The starting design is an antibody Fv set against a DUF6984 family protein from Flavobacteriaceae.

Target: MEAKRDLKIEEYQLLENMLKELKEYDFNLNELKVVDMLDGGMGSLYIVNALKTREERKMNKAIIEKQFYDVDDVPISVSINIDTDGNLFELDIWRVDFNPIINFPKYP

Starting design: VH: QVQLQQSGAELVKPGASVKLSCKASGYTFADYDIYWVKQRPGQGLEWIGEIKPQFGSSNFNEKFKSKATLTVDKSSSTAYMQLSSLTSEDSAVYYCTRGRPGKYWGQGTLVTVSA VL: DIQMTQSPASLSVSVGETVTITCRASENVSFLLAWYQQKQGKSPQLLVYAVDYLLDGVPSRFSGSGSGTQYSLKINSLQSEDFGSYYCQHLHRLPYTFGGGTKLEIK

Computed backbone of the complex, before any changes:
Amino acid sequence: MEAKRDLKIEEYQLLENMLKELKEYDFNLNELKVVDMLDGGMGSLYIVNALKTREERKMNKAIIEKQFYDVDDVPISVSINIDTDGNLFELDIWRVDFNPIINFPKYP
Amino acid sequence: QVQLQQSGAELVKPGASVKLSCKASGYTFADYDIYWVKQRPGQGLEWIGEIKPQFGSSNFNEKFKSKATLTVDKSSSTAYMQLSSLTSEDSAVYYCTRGRPGKYWGQGTLVTVSA
Amino acid sequence: DIQMTQSPASLSVSVGETVTITCRASENVSFLLAWYQQKQGKSPQLLVYAVDYLLDGVPSRFSGSGSGTQYSLKINSLQSEDFGSYYCQHLHRLPYTFGGGTKLEIK
Repeated sequence: MEAKRDLKIEEYQLLENMLKELKEYDFNLNELKVVDMLDGGMGSLYIVNALKTREERKMNKAIIEKQFYDVDDVPISVSINIDTDGNLFELDIWRVDFNPIINFPKYP
Repeated sequence: QVQLQQSGAELVKPGASVKLSCKASGYTFADYDIYWVKQRPGQGLEWIGEIKPQFGSSNFNEKFKSKATLTVDKSSSTAYMQLSSLTSEDSAVYYCTRGRPGKYWGQGTLVTVSA
Repeated sequence: DIQMTQSPASLSVSVGETVTITCRASENVSFLLAWYQQKQGKSPQLLVYAVDYLLDGVPSRFSGSGSGTQYSLKINSLQSEDFGSYYCQHLHRLPYTFGGGTKLEIK
């Protein structure tokens, strides 16, 4: 398991800005721990839960999905996923040509 | 240089289980998900599920959730799929592929379920 | 689950003709759409990803297009090596389902 860490500022900002679009949003981002997902340099994050291990959790659904563009204009898809308990589970980032992202996506 | 080498054909009886392997080489195994795909003779492709080697976690097409179990052995760079309670509907070629998308495919493993 | 409806199921055509194969998704797949070619007895091979990006080495006579729920693969000036089966796949939300396939046969 990769080491868990705090959100970087750009990760916090992306999550915060995307989640602000949801009326039902009430997640607290301030003390989240994350693990870098090994996904070919896409920048995806697993979001740690204090009560359950990853193996005890089940992904439910994406609650918001948005398209961004890398600095070379290649599209990047970003989804925020929750688990079956309704807790944040993953930030899924996918550059559509499957190369590593160049810059982390920024909310416009 | 990326290669996915699958285990050999299987002839099995109804009700049994079979475990298929997919050995990866030419890349860092933990960095990419492995997808499994079913193809019955003369039929199309069905996405079974994926495994994330980093976590050992799986996601399935609901149709296959009780049929298939996915595991990995990171030390040998090998993904496994176990199919349980086999019936004639499970007779197919099974592919592993490095997702997403499936740029690199194994050669397929034929499973034949016969009484 | 997102359903992928592919048409036609089969097509008999001659070398040199232009072919269009379509996929309709039951919901928006946000450009996360791939096309595969499968020759008889072989594994599938990726041709197109993200709707219209050709994999290196794929001939320029292949092109993808579409958005939202409607996508197409076009083959201009068909060659003898293009006969086989073609599948679309969405990669938007789990499960990543395939279309039913299109078998392209020599007339």

Binder residues carry the prefix H: or L: for heavy or light chain, unprefixed residues belong to the target, and numbering is sequential along each chain. All structures and effects on binding here are a model's estimates, and none has been measured.

CDR-H1 meets Gly40, while CDR-H2 lies against Met1, Asp36 to Leu38, and Arg54. CDR-H3 reaches Asp92, Trp94 and Phe98. The light chain covers Trp94 and Val96 to Phe98 and hydrogen-bonds to Glu65. Each candidate is built on the baseline, the best design so far, and compared with it.

If glutamine is put in place of H:Phe55 in CDR-H2, the binder is predicted to bind far worse. The phenylalanine rests on Met1, Met37 and Arg54, and without it the model cannot place the binder reliably. A polar amide is probably a poor substitute for a ring among methionines.

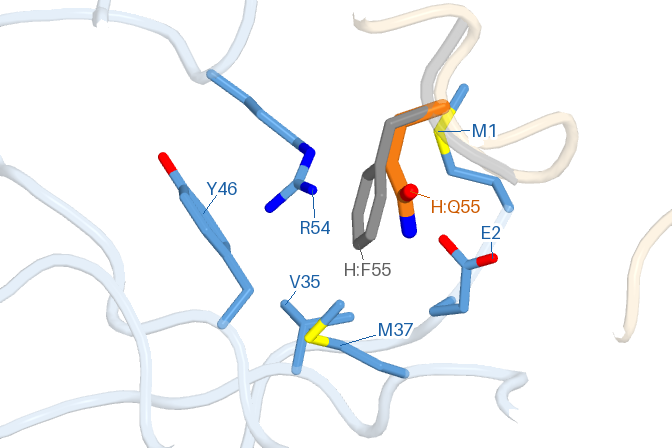
Glutamine in place of H:Phe55 near Met1, Met37 and Arg54, with the old side chain gray, the new one orange and target residues blue. Here and below, any dashes link polar atoms that lie close in one sampled model; the discussion ignores those that don't recur across predictions.

When introduced together, aspartate in place of H:Phe55 and alanine in place of L:Leu94 are expected to impair binding severely. No dependable pose emerges. The CDR-L3 leucine only grazes Met59, so losing the ring again is the likelier cause, though this pair cannot separate the two.

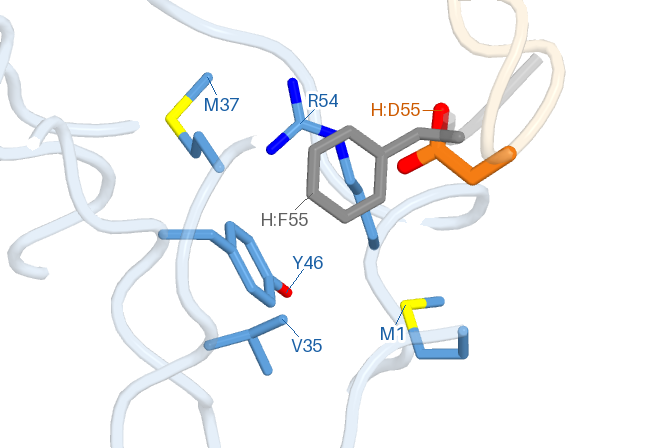
Aspartate in place of H:Phe55, laid onto the earlier pose near Met1, Met37 and Arg54.

Our model estimates that tryptophan in place of both H:Asp31 and H:Arg100 greatly diminishes binding. In the baseline, H:Asp31 in CDR-H1 bonds to Gly40 backbone to backbone, while H:Arg100 in CDR-H3 forms a salt bridge with Asp92 and leans on Trp94. The candidate has no reliable pose, and either added bulk or the lost charge pair could be responsible.

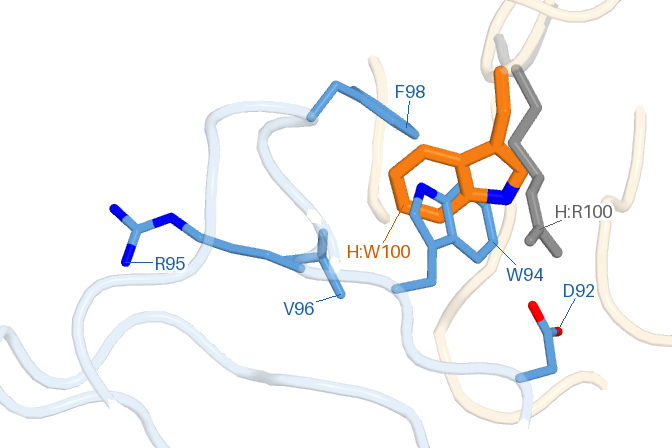
Tryptophan in place of H:Arg100, laid onto the earlier pose near Asp92, Trp94 and Phe98.

When glutamate is introduced in place of H:Gln54, predicted binding is drastically weakened. This CDR-H2 glutamine hydrogen-bonds to the backbone of Asp36 and Leu38 and lies against Met37 and Leu38. Glutamate has nearly the same shape, but it cannot donate a hydrogen bond and brings negative charge toward Asp36, which may be why the pose becomes uncertain.

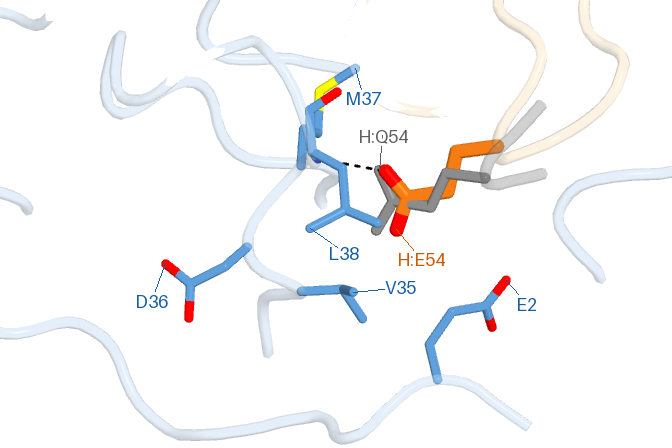
Glutamate in place of H:Gln54 beside Asp36, Met37 and Leu38.

With aspartate in place of the framework residue L:Tyr49, the binder is expected to bind about equally well. Tyrosine spans Val96, Asp97 and Phe98, whereas aspartate keeps only Val96. L:Leu32 and L:Leu91 leave Trp94, but L:Tyr53 gains Val74 and Val96, and L:Phe31 gains Lys66, perhaps compensating. The baseline stays.

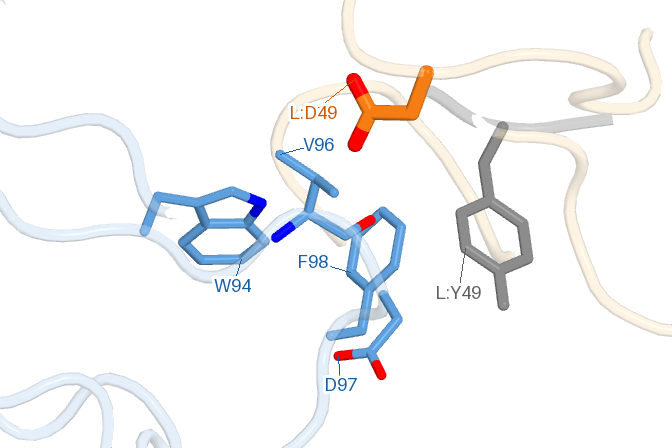
Aspartate in place of L:Tyr49 near Val96, Asp97 and Phe98.

Introduced into CDR-H2, tryptophan in place of H:Ser57 improves predicted binding. Serine hydrogen-bonds to Arg54, while the indole packs against both Arg54 and Tyr46. A broad ring suits aromatic and guanidinium neighbours, and this apparently outweighs H:Phe55 losing touch with Met37 and Arg54. This candidate becomes the baseline.

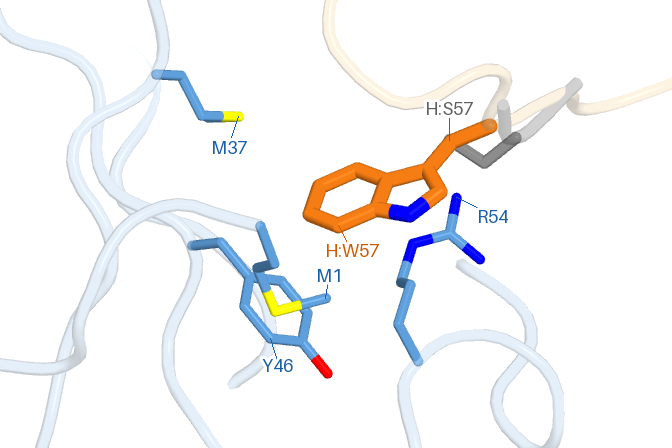
Tryptophan in place of H:Ser57 beside Tyr46 and Arg54.

The model estimates that phenylalanine in place of H:Lys103 makes little difference to binding. Either side chain at this CDR-H3 position lies against Phe98. H:Trp57 picks up Met37 and L:His92 packs on Glu65, but H:Arg100 loses a backbone hydrogen bond to Trp94 and L:Leu46 leaves Phe98. The replacement is not kept.

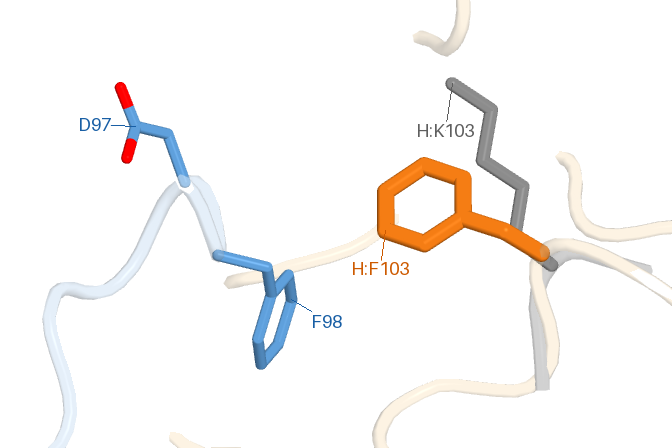
Phenylalanine in place of H:Lys103 near Asp97 and Phe98, with the old binder laid onto the new pose.

When valine is introduced into the baseline in place of H:Arg100, computed binding is greatly weakened. The arginine pairs with Asp92 and makes that backbone bond to Trp94, and without it the model finds no convincing pose. Valine presumably lacks both the reach and the charge to engage Asp92.

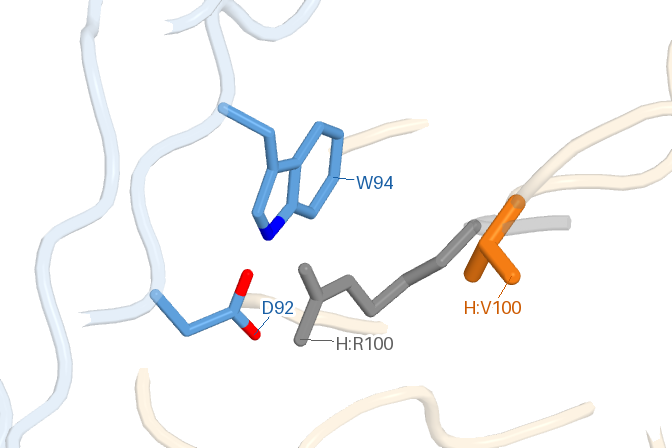
Valine in place of H:Arg100 near Asp92 and Trp94.

If aspartate is put in place of H:Arg100, the binder is predicted to bind far worse. The pose is again unreliable, and an acid here would face the acidic Asp92. Every replacement tried at this position removes the positive charge, which points to the salt bridge as an anchor.

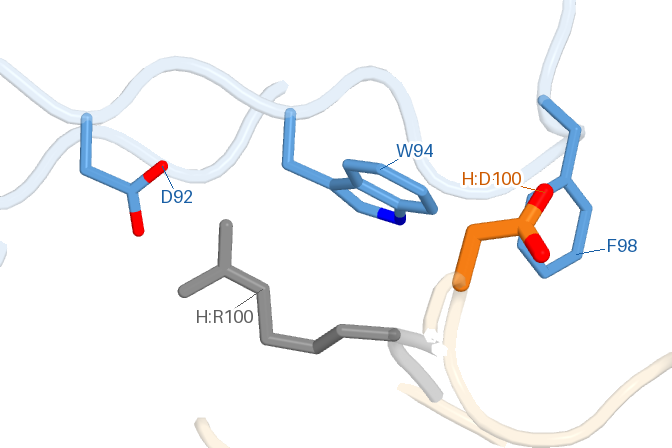
Aspartate in place of H:Arg100, laid onto the earlier pose near Asp92 and Trp94.

When introduced into this binder, arginine in place of H:Trp57 is expected to impair binding sharply. The ring that covers Tyr46 and Arg54 is gone, and no trustworthy pose remains. Positive charge next to Arg54 is probably unwelcome too.

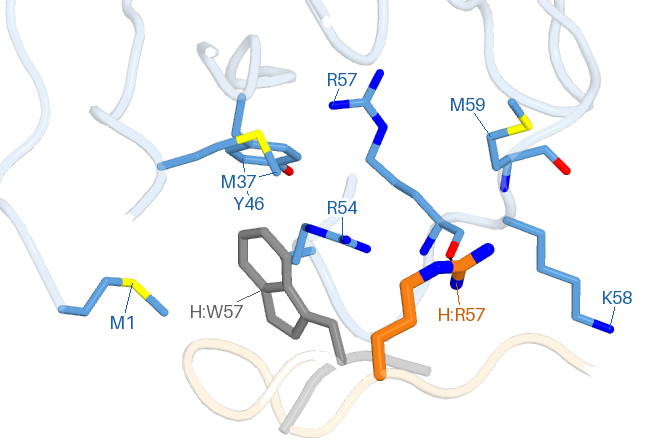
Arginine in place of H:Trp57 near Tyr46, Arg54 and Lys58.

Our model estimates that phenylalanine in place of H:Gln54 diminishes binding. The ring touches Glu2 and Leu38 but cannot make glutamine's hydrogen bonds to the target backbone. H:Phe55 and H:Trp57 gain Met37 and L:Leu32 gains Ser77, yet the extra packing seems not to repay the loss. Like glutamate, phenylalanine has no side-chain donor.

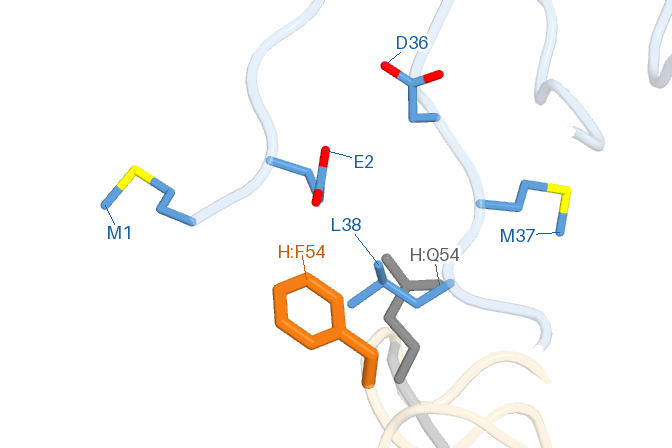
Phenylalanine in place of H:Gln54 near Glu2, Asp36 and Leu38.

When phenylalanine is introduced in place of both L:Tyr53 and L:Leu55 in CDR-L2, predicted binding is weakened. L:Tyr53 touches Val74, Pro75 and Val96, while its replacement keeps only Pro75. L:Leu55 brushes Val96 and Phe98, while its replacement makes no lasting contact. Phe98 also loses H:Lys103 and L:Leu46, though it gains H:Tyr32. Thinner coverage may explain the result, but neither replacement can be singled out.

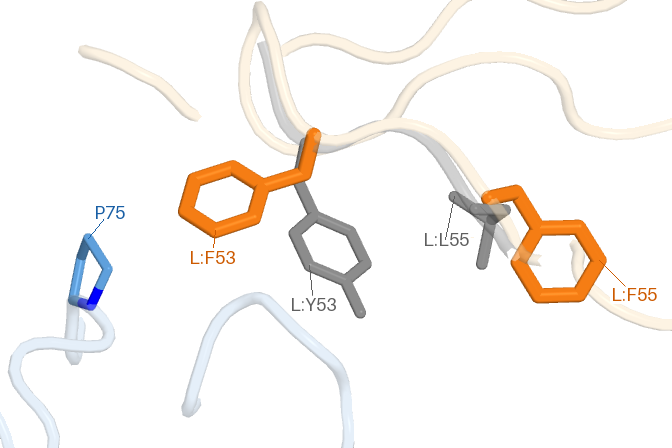
Phenylalanine in place of L:Tyr53 and L:Leu55, with Pro75 shown and the old binder laid onto the new pose.

With isoleucine in place of H:Lys103 and lysine in place of L:Arg93, the binder is expected to bind about as well as before. Isoleucine keeps the contact with Phe98, while the new CDR-L3 lysine gives up the arginine's contact with Lys61. H:Trp57 again picks up Met37. Heavy-chain position 103 appears tolerant, and the baseline is unchanged.

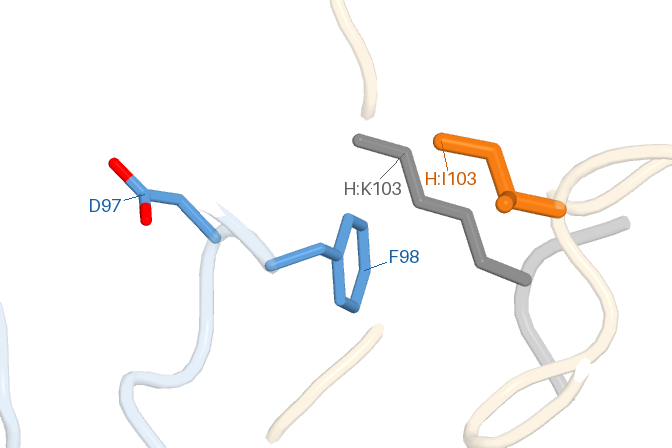
Isoleucine in place of H:Lys103 near Asp97 and Phe98.

Introduced into CDR-H3, leucine in place of H:Pro101 improves predicted binding. Both residues sit against Phe98, but leucine offers a longer hydrophobic side chain and a freer backbone, which may let the loops resettle. H:Tyr32 gains Phe98, H:Trp57 gains Met37, and H:Lys52 bonds to the Leu38 backbone. Meanwhile, H:Lys103 and L:Leu46 leave Phe98, and H:Arg100 loses its backbone bond to Trp94. The leucine joins H:Trp57 in the baseline.

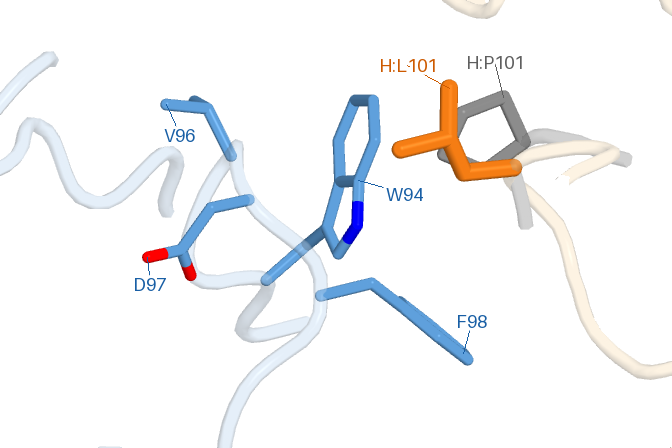
Leucine in place of H:Pro101 near Val96, Asp97 and Phe98, with the old binder laid onto the new pose.

The model estimates that serine in place of H:Trp57, a return to the starting residue, greatly diminishes binding. The indole now spans Met37, Tyr46 and Arg54, whereas serine only skims Arg54. H:Phe55 regains Met37 and Arg54, but the new contacts of H:Tyr32 and H:Lys52 disappear. The tryptophan therefore seems to support the interface beyond its own patch.

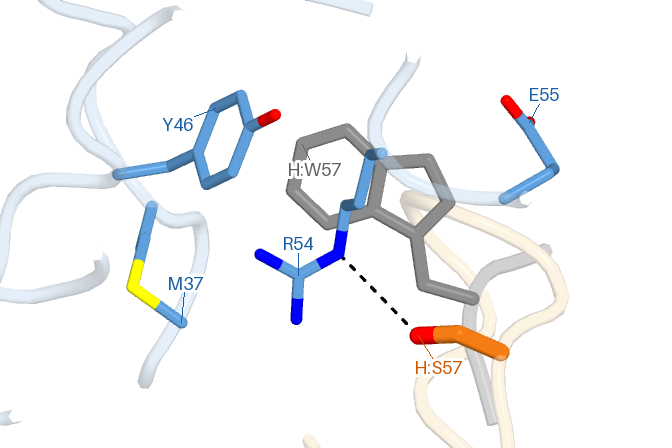
Serine in place of H:Trp57 near Met37, Tyr46 and Arg54.

When aspartate in place of L:Ala50 and arginine in place of L:Tyr53 are introduced into CDR-L2, predicted binding is improved. Aspartate keeps alanine's contact with Val96, and arginine settles against Pro75, which the tyrosine by now hardly reaches. L:Phe31 loses Gln67, Pro75 and Val96. With no new salt bridge to the target, the contacts do not readily explain the gain, and the credit belongs to the pair. Both are kept.

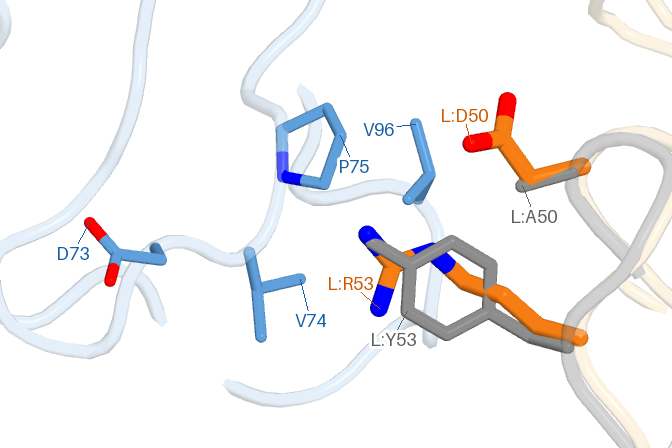
Aspartate in place of L:Ala50 and arginine in place of L:Tyr53 near Asp73, Pro75 and Val96.

This candidate is the best overall. It carries H:Trp57, H:Leu101, L:Asp50 and L:Arg53, has a confidently modelled interface, and is predicted to bind far better than the starting design.

Final design: VH: QVQLQQSGAELVKPGASVKLSCKASGYTFADYDIYWVKQRPGQGLEWIGEIKPQFGWSNFNEKFKSKATLTVDKSSSTAYMQLSSLTSEDSAVYYCTRGRLGKYWGQGTLVTVSA VL: DIQMTQSPASLSVSVGETVTITCRASENVSFLLAWYQQKQGKSPQLLVYDVDRLLDGVPSRFSGSGSGTQYSLKINSLQSEDFGSYYCQHLHRLPYTFGGGTKLEIK

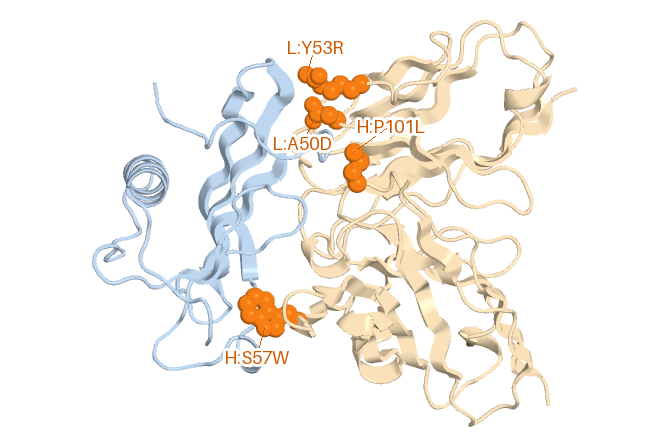
The whole final complex, with the target pale blue, the binder pale orange and side chains that differ from the start as orange spheres.

For this target, the predictions favor an interface carried by CDR-H2 and CDR-H3. In CDR-H2 they favor an amide at H:54 to bond with the backbone of Asp36 and Leu38, phenylalanine at H:55 on the nonpolar surface around Val35 and Met37, and tryptophan at H:57 across Met37, Tyr46 and Arg54. In CDR-H3 they favor arginine at H:100 to pair with Asp92, and leucine at H:101 against Phe98. At the edge, L:Asp50 and L:Arg53 are favored together, while H:103 and L:49 leave some freedom. They argue against an acid or a phenyl ring at H:54, polar replacements at H:55, a small or positive side chain at H:57, and giving up the positive charge at H:100.